# Designing a nanobody against a Sphingomonadales carrier domain

The target is a carrier domain-containing protein from Sphingomonadales, possibly shown as a single domain.

Target sequence: MTREDVYAKLEPIFRELFDQYNGPITDELTANDVEQWDSLGHVQLVVALEQECGVRCAPQEVTGLPDLGALVDLFAAKTQA

Starting nanobody: QVQLQESGGGLVQAGGSLRLSCAASGSTFSIAKMGWYRQAPGKEREFVAAIARTGRAKYADSVKGRFTISRDNAKNTVYLQMNSLKPEDTAVYYCAVEGGLGVKKTYWGQGTQVTVSS

Predicted structure:
């Protein structure tokens, strides 16, 4: 999957989970920008995206990512293997 | 544990310039947004500028065109170039760094005093 393909799958999940966030979904987006994006919300986002993309991420791969762009890059890479 | 060290504050006359620096150390994660906030006596802490990992910057309206934020990702350091300073810019300036995804936390520096005399 390209980055654009990952964003296409991510966007409906993101809007459903973080339904109070109405801003743009971009590479720079961080947990502090999105009120509902706490530790539980992050786990829910990652699990839903794993299911949509048909991949699994190790916990250390998703921990410490700086922003949404880094998460999108991880999934794009995982789906090309 | 993220440690933040600010420098570059001081006393300057109106119309002058200062450059603030803030180095982040001790992080086991990639640093996301870095930024600057300020607090004048008797006022609430307010946003000044922020810069994303990608280099994209954002400014408060009161400082646009006068202040420039930049970062050196190799050194985990953020800078604030402050030009055309006004007495209203007098405040303690705080460096701020955001935690990674899933962590709603902001790490704060100790603050550096900027005093602009007329």

The site spans the short helices and loops of target Glu28 to Asp38, together with His42 and Thr63 to Leu71. Numbering is sequential along each chain, not by an antibody scheme.

All structures and binding effects here are computed and would need testing at the bench. Each trial modifies the parent sequence, the best nanobody so far.

## Trial 1

What happens when p.Arg53Gln, p.Gly100Phe and p.Thr106Ile are combined?

Prediction: The calculation strongly disfavors them. In the parent, Arg53 (CDR2) rests on target Pro66 and forms a salt bridge with Asp67. In CDR3, Gly100 grazes target Leu65 and Thr106 hydrogen-bonds to target Asn32. The variant has no reliable pose. Lost polar contacts or added bulk could be responsible, but no replacement can be singled out.

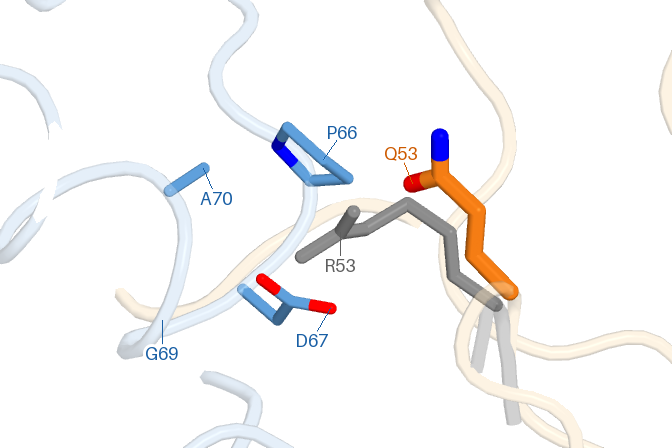
Replacement p.Arg53Gln, overlaid on the parent's pose near target Pro66 and Asp67, with the old side chain gray, the new one orange and target residues blue. Only one of the repeated predictions is pictured each time, with dashes for its possible hydrogen bonds; the text counts only contacts that most of the models share.

## Trial 2

How does CDR3 respond to p.Leu101Ile with p.Lys104Tyr?

Prediction: This variant is predicted to bind far worse. The parent's Leu101 nestles among target residues including Trp37, His42 and Leu65, while Lys104 hydrogen-bonds to the backbone of target Ala31 and Val34. Isoleucine branches differently and tyrosine lacks lysine's charged tip, so either could matter. No dependable pose emerges to settle it.

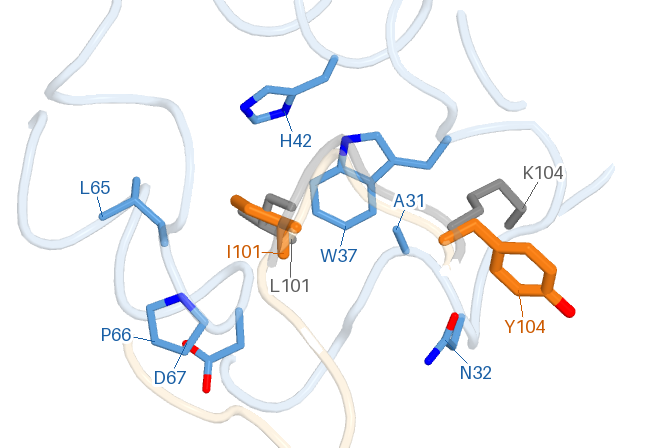
Replacements p.Leu101Ile and p.Lys104Tyr near target Ala31, Trp37, His42 and Leu65.

## Trial 3

What does p.Thr54Asp do in CDR2?

Prediction: It is disfavored by the calculation. Thr54 only brushes target Glu28, whereas aspartate puts a negative charge beside that acid, and binder Ala52 loses its packing there. Repulsion is the likely cause.

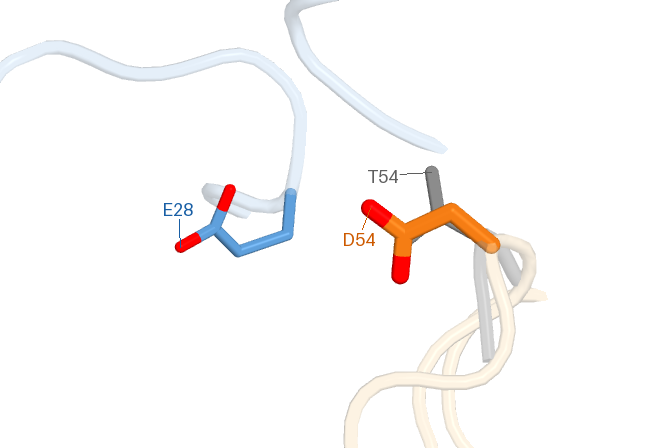
Replacement p.Thr54Asp beside target Glu28.

## Trial 4

What is the effect of p.Arg53His?

Prediction: Computed binding is about the same, and the parent stays. Histidine keeps the packing on target Pro66 but gives up the salt bridge to Asp67, suggesting that this charge pair is dispensable.

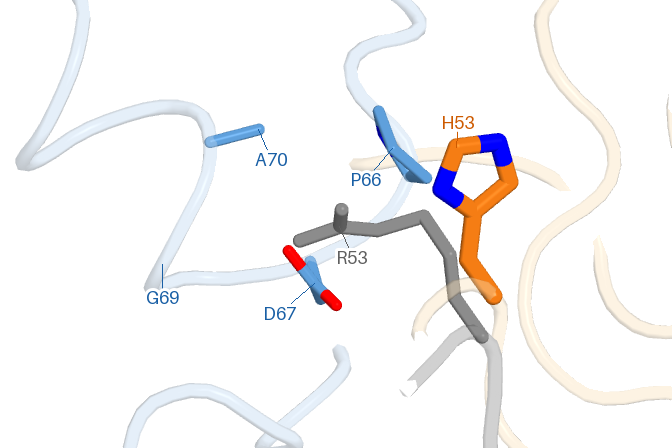
Replacement p.Arg53His near target Pro66 and Asp67.

## Trial 5

How do p.Ser30Arg in CDR1 and p.Gly102Ile in CDR3 fare together?

Prediction: The pair is predicted to bind better and enters the parent sequence. Arg30 lies against target Pro66, as serine does. Ile102 turns glycine's glancing contacts into packing on target Trp37 and His42. Binder Leu101 gains backbone hydrogen bonds with target Ala31 and Pro66 and reaches Leu71, although some packing on target Glu28 and Thr30 is lost. CDR3 may be better seated, but neither replacement is tested alone.

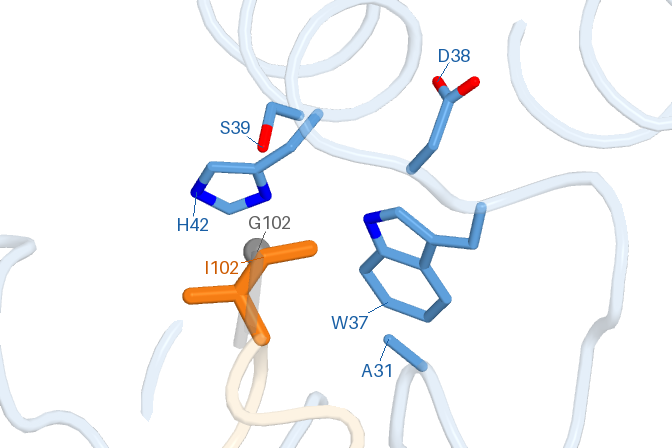
Replacement p.Gly102Ile near target Trp37 and His42.

## Trial 6

What follows from shortening a CDR3 acid with p.Glu98Asp?

Prediction: The calculation shows no real preference, so Glu98 remains. Glutamate hydrogen-bonds to target Thr30 and packs on Asn32, but sits near the like-charged target Asp33. Aspartate hydrogen-bonds to both Thr30 and Asn32 without that close approach. Either acid appears to serve.

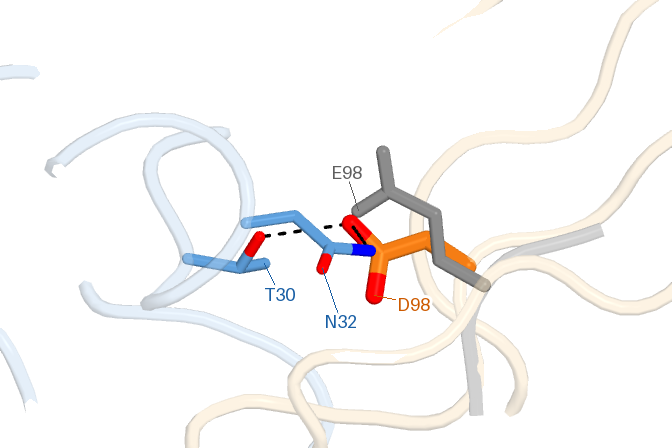
Replacement p.Glu98Asp beside target Thr30 and Asn32.

## Trial 7

What does p.Leu101Val do on its own?

Prediction: Valine is predicted to bind worse. It still touches target Trp37, His42, Leu65 and Asp67, but loses Leu71 and the backbone hydrogen bonds with Ala31 and Pro66. The shorter side chain probably fills the pocket less well.

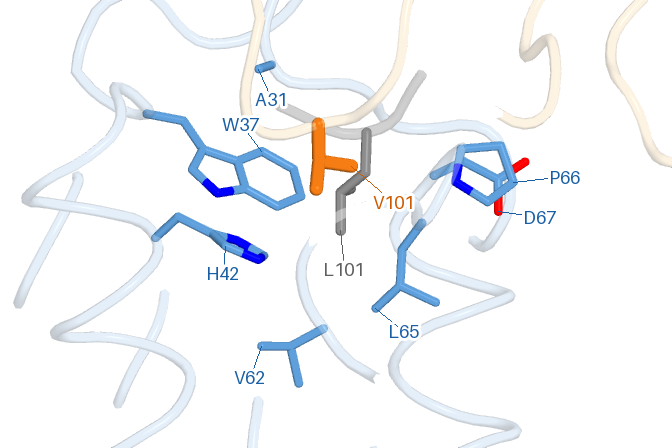
Replacement p.Leu101Val among target Trp37, His42, Leu65 and Pro66.

## Trial 8

How does p.Leu101Lys fare?

Prediction: Lysine is heavily disfavored by the calculation. Leucine's packing on target Trp37, Leu65 and Leu71 gives way to a model with no trustworthy pose. Burying a charge in these largely nonpolar surroundings is probably costly.

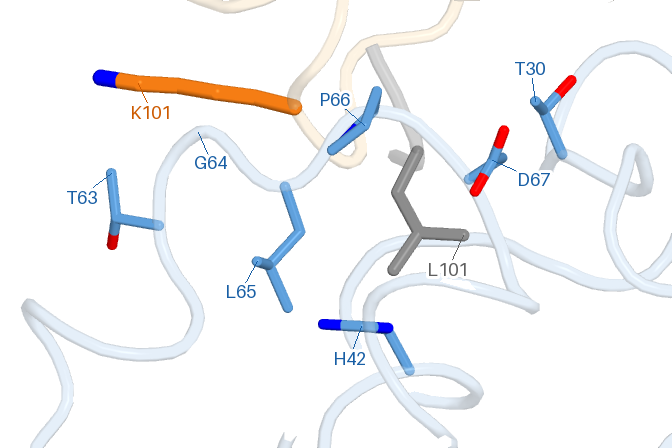
Replacement p.Leu101Lys, overlaid on the parent's pose near target His42, Leu65 and Asp67.

## Trial 9

What about an aromatic ring, p.Leu101Trp?

Prediction: The variant is predicted to bind worse. Tryptophan extends the packing to target Thr30, Pro66 and Leu68 and hydrogen-bonds to the backbone of Val62 and Leu65. However, leucine's backbone-to-backbone bonds with target Leu65 and Pro66 disappear. Fit seems to matter more than the extent of contact.

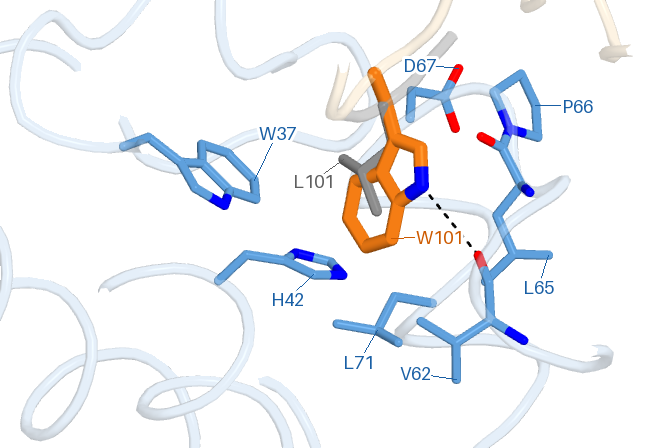
Replacement p.Leu101Trp among target Trp37, Val62, Leu65 and Leu71.

## Trial 10

What is the effect of p.Lys33Met in CDR1?

Prediction: Modelled binding is far worse. Binder Lys33 forms a salt bridge with target Asp33, while methionine, similar in length but uncharged, holds no lasting contact. The positive charge appears essential, perhaps also because it offsets binder Glu98 near the same aspartate.

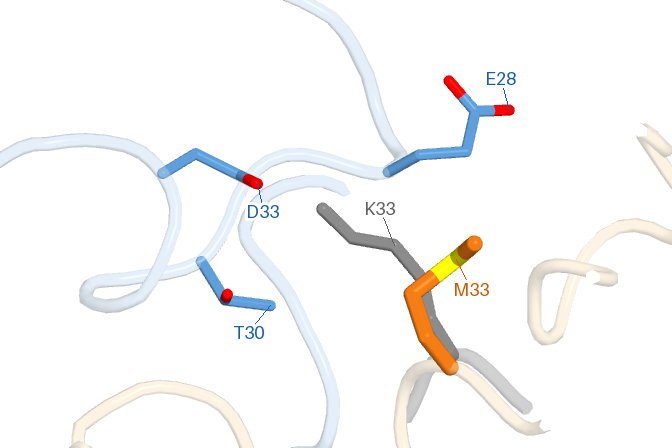
Replacement p.Lys33Met near target Glu28, Thr30 and Asp33.

## Trial 11

How does p.Gly100Arg affect the design?

Prediction: The calculation disfavors it. Like glycine, arginine merely skims the target around Leu65 and Pro66. Neighboring binder Leu101 gains packing on target Thr30 but loses it on Leu65 and Leu71, so the added bulk may shift leucine in its pocket.

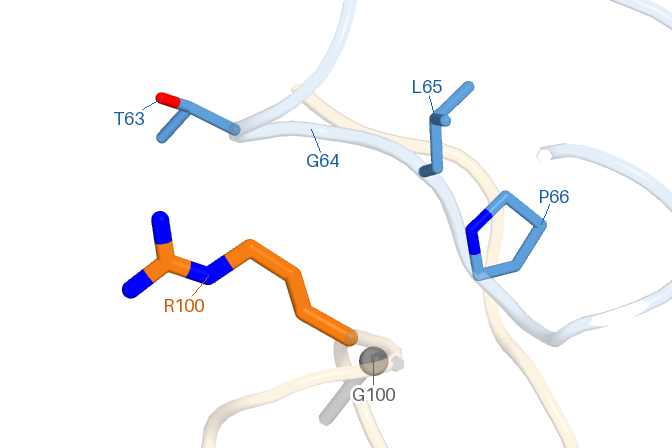
Replacement p.Gly100Arg near target Thr63, Gly64, Leu65 and Pro66.

## Trial 12

What does p.Phe29Ser do in CDR1?

Prediction: Serine is favored by the calculation and is carried forward. Phe29 hardly meets target Gly64, and serine has no stable contact, so the benefit is probably indirect. Binder Arg30 moves from target Pro66 to Gly64 and hydrogen-bonds to the Thr63 backbone. Binder Lys58 gains a salt bridge with target Glu28, while Leu101 loses its packing on target His42.

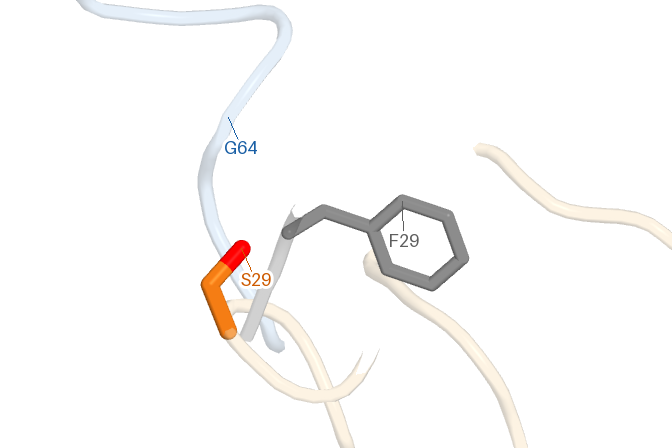
Replacement p.Phe29Ser near target Gly64.

## Trial 13

What happens with p.Ile102Ala and p.Lys105Tyr in CDR3?

Prediction: Predicted binding hardly changes, and the parent stands. Alanine packs on target His42 as isoleucine does, and tyrosine, like lysine, only grazes target Asn32. Binder Leu101 adds packing on target His42 and Leu68. Position 102 seems not to need a large side chain in this setting.

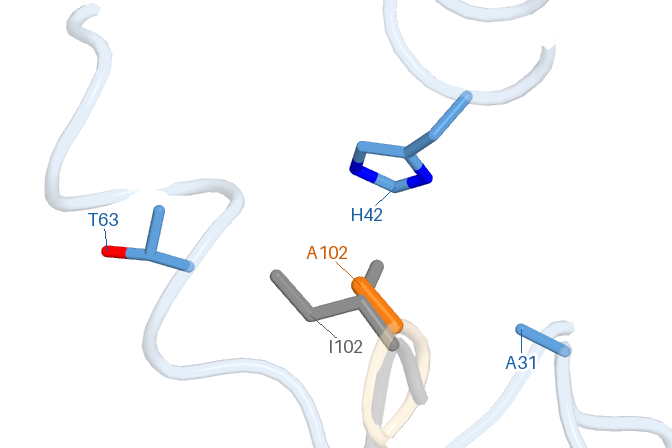
Replacement p.Ile102Ala near target Ala31, His42 and Thr63.

## Trial 14

How does p.Val103Ile fare alongside p.Lys105Tyr?

Prediction: The calculation rates the pair level with the parent, and neither is kept. Position 103 stays at the fringe of target Asn32. Tyr105 gains a hydrogen bond to that residue through its backbone, with no evident benefit.

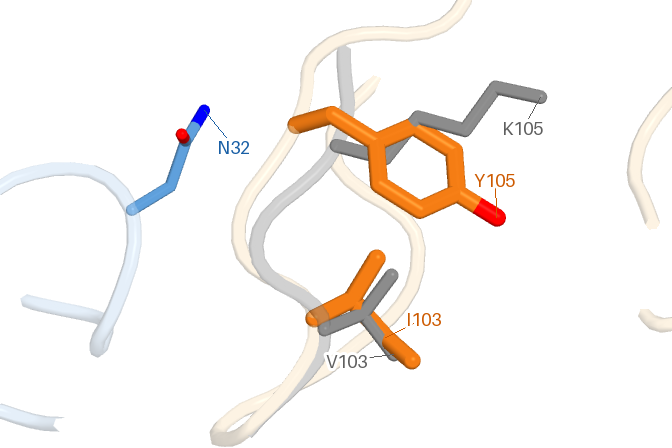
Replacements p.Val103Ile and p.Lys105Tyr beside target Asn32.

## Trial 15

What results from combining p.Lys58His in CDR2 with p.Ile102Ala and p.Thr106Met in CDR3?

Prediction: This design is predicted to bind better and becomes the parent sequence. His58 exchanges the salt bridge to target Glu28 for a hydrogen bond, Ala102 keeps contact with target His42, and Met106 gives up threonine's hydrogen bond to target Asn32. Elsewhere, binder Ala32, Ala52 and Glu98 gain packing on target Pro66, Glu28 and Thr30, respectively. A closer overall fit may explain the gain, which cannot be assigned to one replacement.

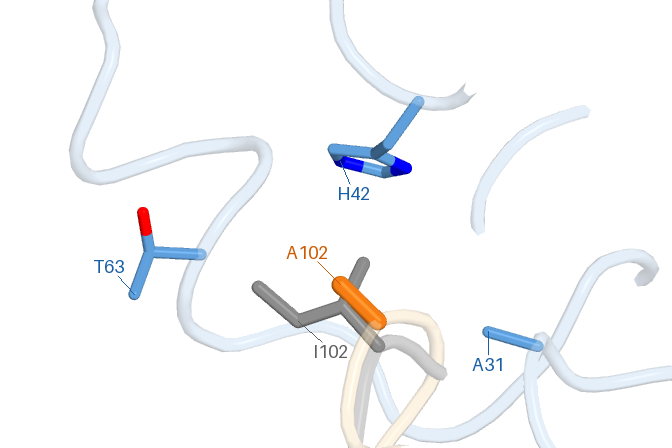
Replacement p.Ile102Ala near target Ala31, His42 and Thr63.

## Trial 16

What is the effect of p.Glu98Ala?

Prediction: Alanine is predicted to bind far worse. It removes the like charge near target Asp33, but also the hydrogen bonds to target Thr30 and Asn32. Binder Lys33 and Ala52 lose contacts with target Glu28 too. Since aspartate is tolerated in trial 6, hydrogen bonding here probably outweighs any repulsion.

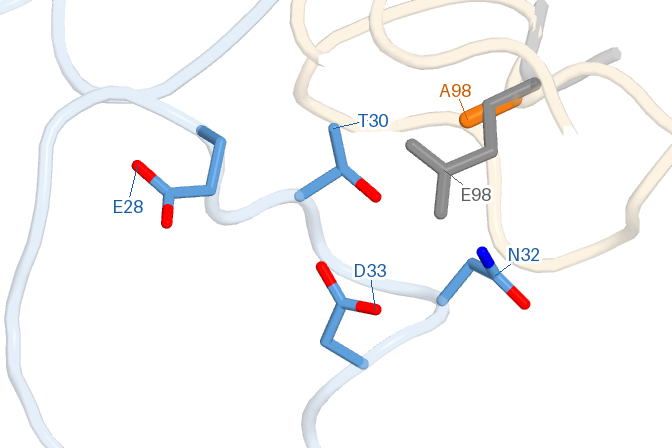
Replacement p.Glu98Ala near target Thr30, Asn32 and Asp33.

## Trial 17

How do p.Ile31Leu in CDR1 and p.Lys105Arg in CDR3 compare with the parent?

Prediction: Computed binding is essentially unchanged, and the parent is retained. Both replacements preserve their chemistry and remain peripheral, Leu31 by target Pro66 and Arg105 by target Asn32. Added packing from binder His58 and Met106 makes little apparent difference.

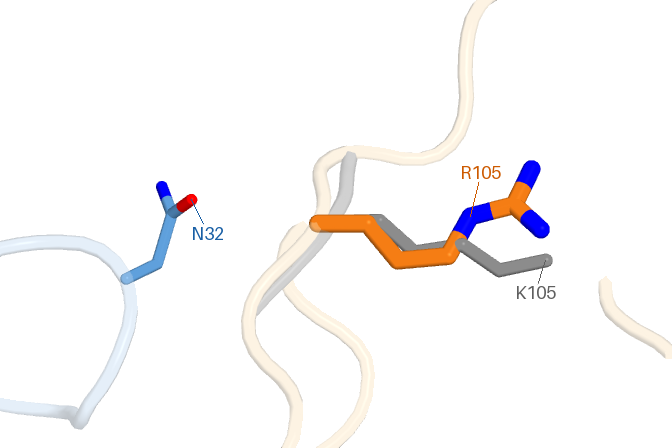
Replacement p.Lys105Arg beside target Asn32.

## What this target wants from a binder

The best design comes from trial 15 and differs from the start by p.Phe29Ser, p.Ser30Arg, p.Lys58His, p.Gly102Ala and p.Thr106Met. It is predicted to bind far better than the starting nanobody, with a confidently modelled interface.

Final sequence: QVQLQESGGGLVQAGGSLRLSCAASGSTSRIAKMGWYRQAPGKEREFVAAIARTGRAHYADSVKGRFTISRDNAKNTVYLQMNSLKPEDTAVYYCAVEGGLAVKKMYWGQGTQVTVSS

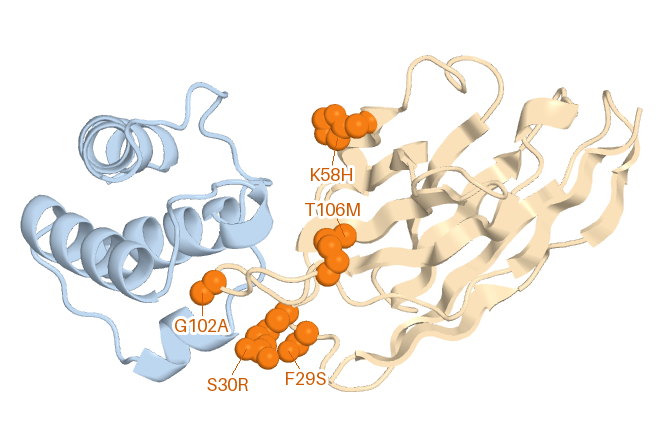
The final complex, with the target pale blue, the binder pale orange and side chains that differ from the start as orange spheres.

The predictions favor leucine at binder position 101, packed among target Trp37, His42, Leu65 and Leu71 and secured by backbone hydrogen bonds. They also favor a positive charge at binder position 33, facing target Asp33, and an acid at 98 that hydrogen-bonds to target Thr30 and Asn32. Binder Lys104, bonded to the target backbone at Ala31, Val34, Glu35 and Trp37, looks worth preserving, though it is never varied alone.

Around this core, the calculation prefers serine to phenylalanine at binder position 29 and accepts arginine or histidine at 53, against target Pro66. Binder Arg30, His58, Ala102 and Met106 are supported only in combinations, while conservative changes at 31 and 103, and tyrosine or arginine at 105, appear neutral.

The predictions argue against smaller, bulkier or charged side chains at binder position 101, a large residue at 100, an acid at 54 beside target Glu28, and nonpolar replacements at 33 or 98.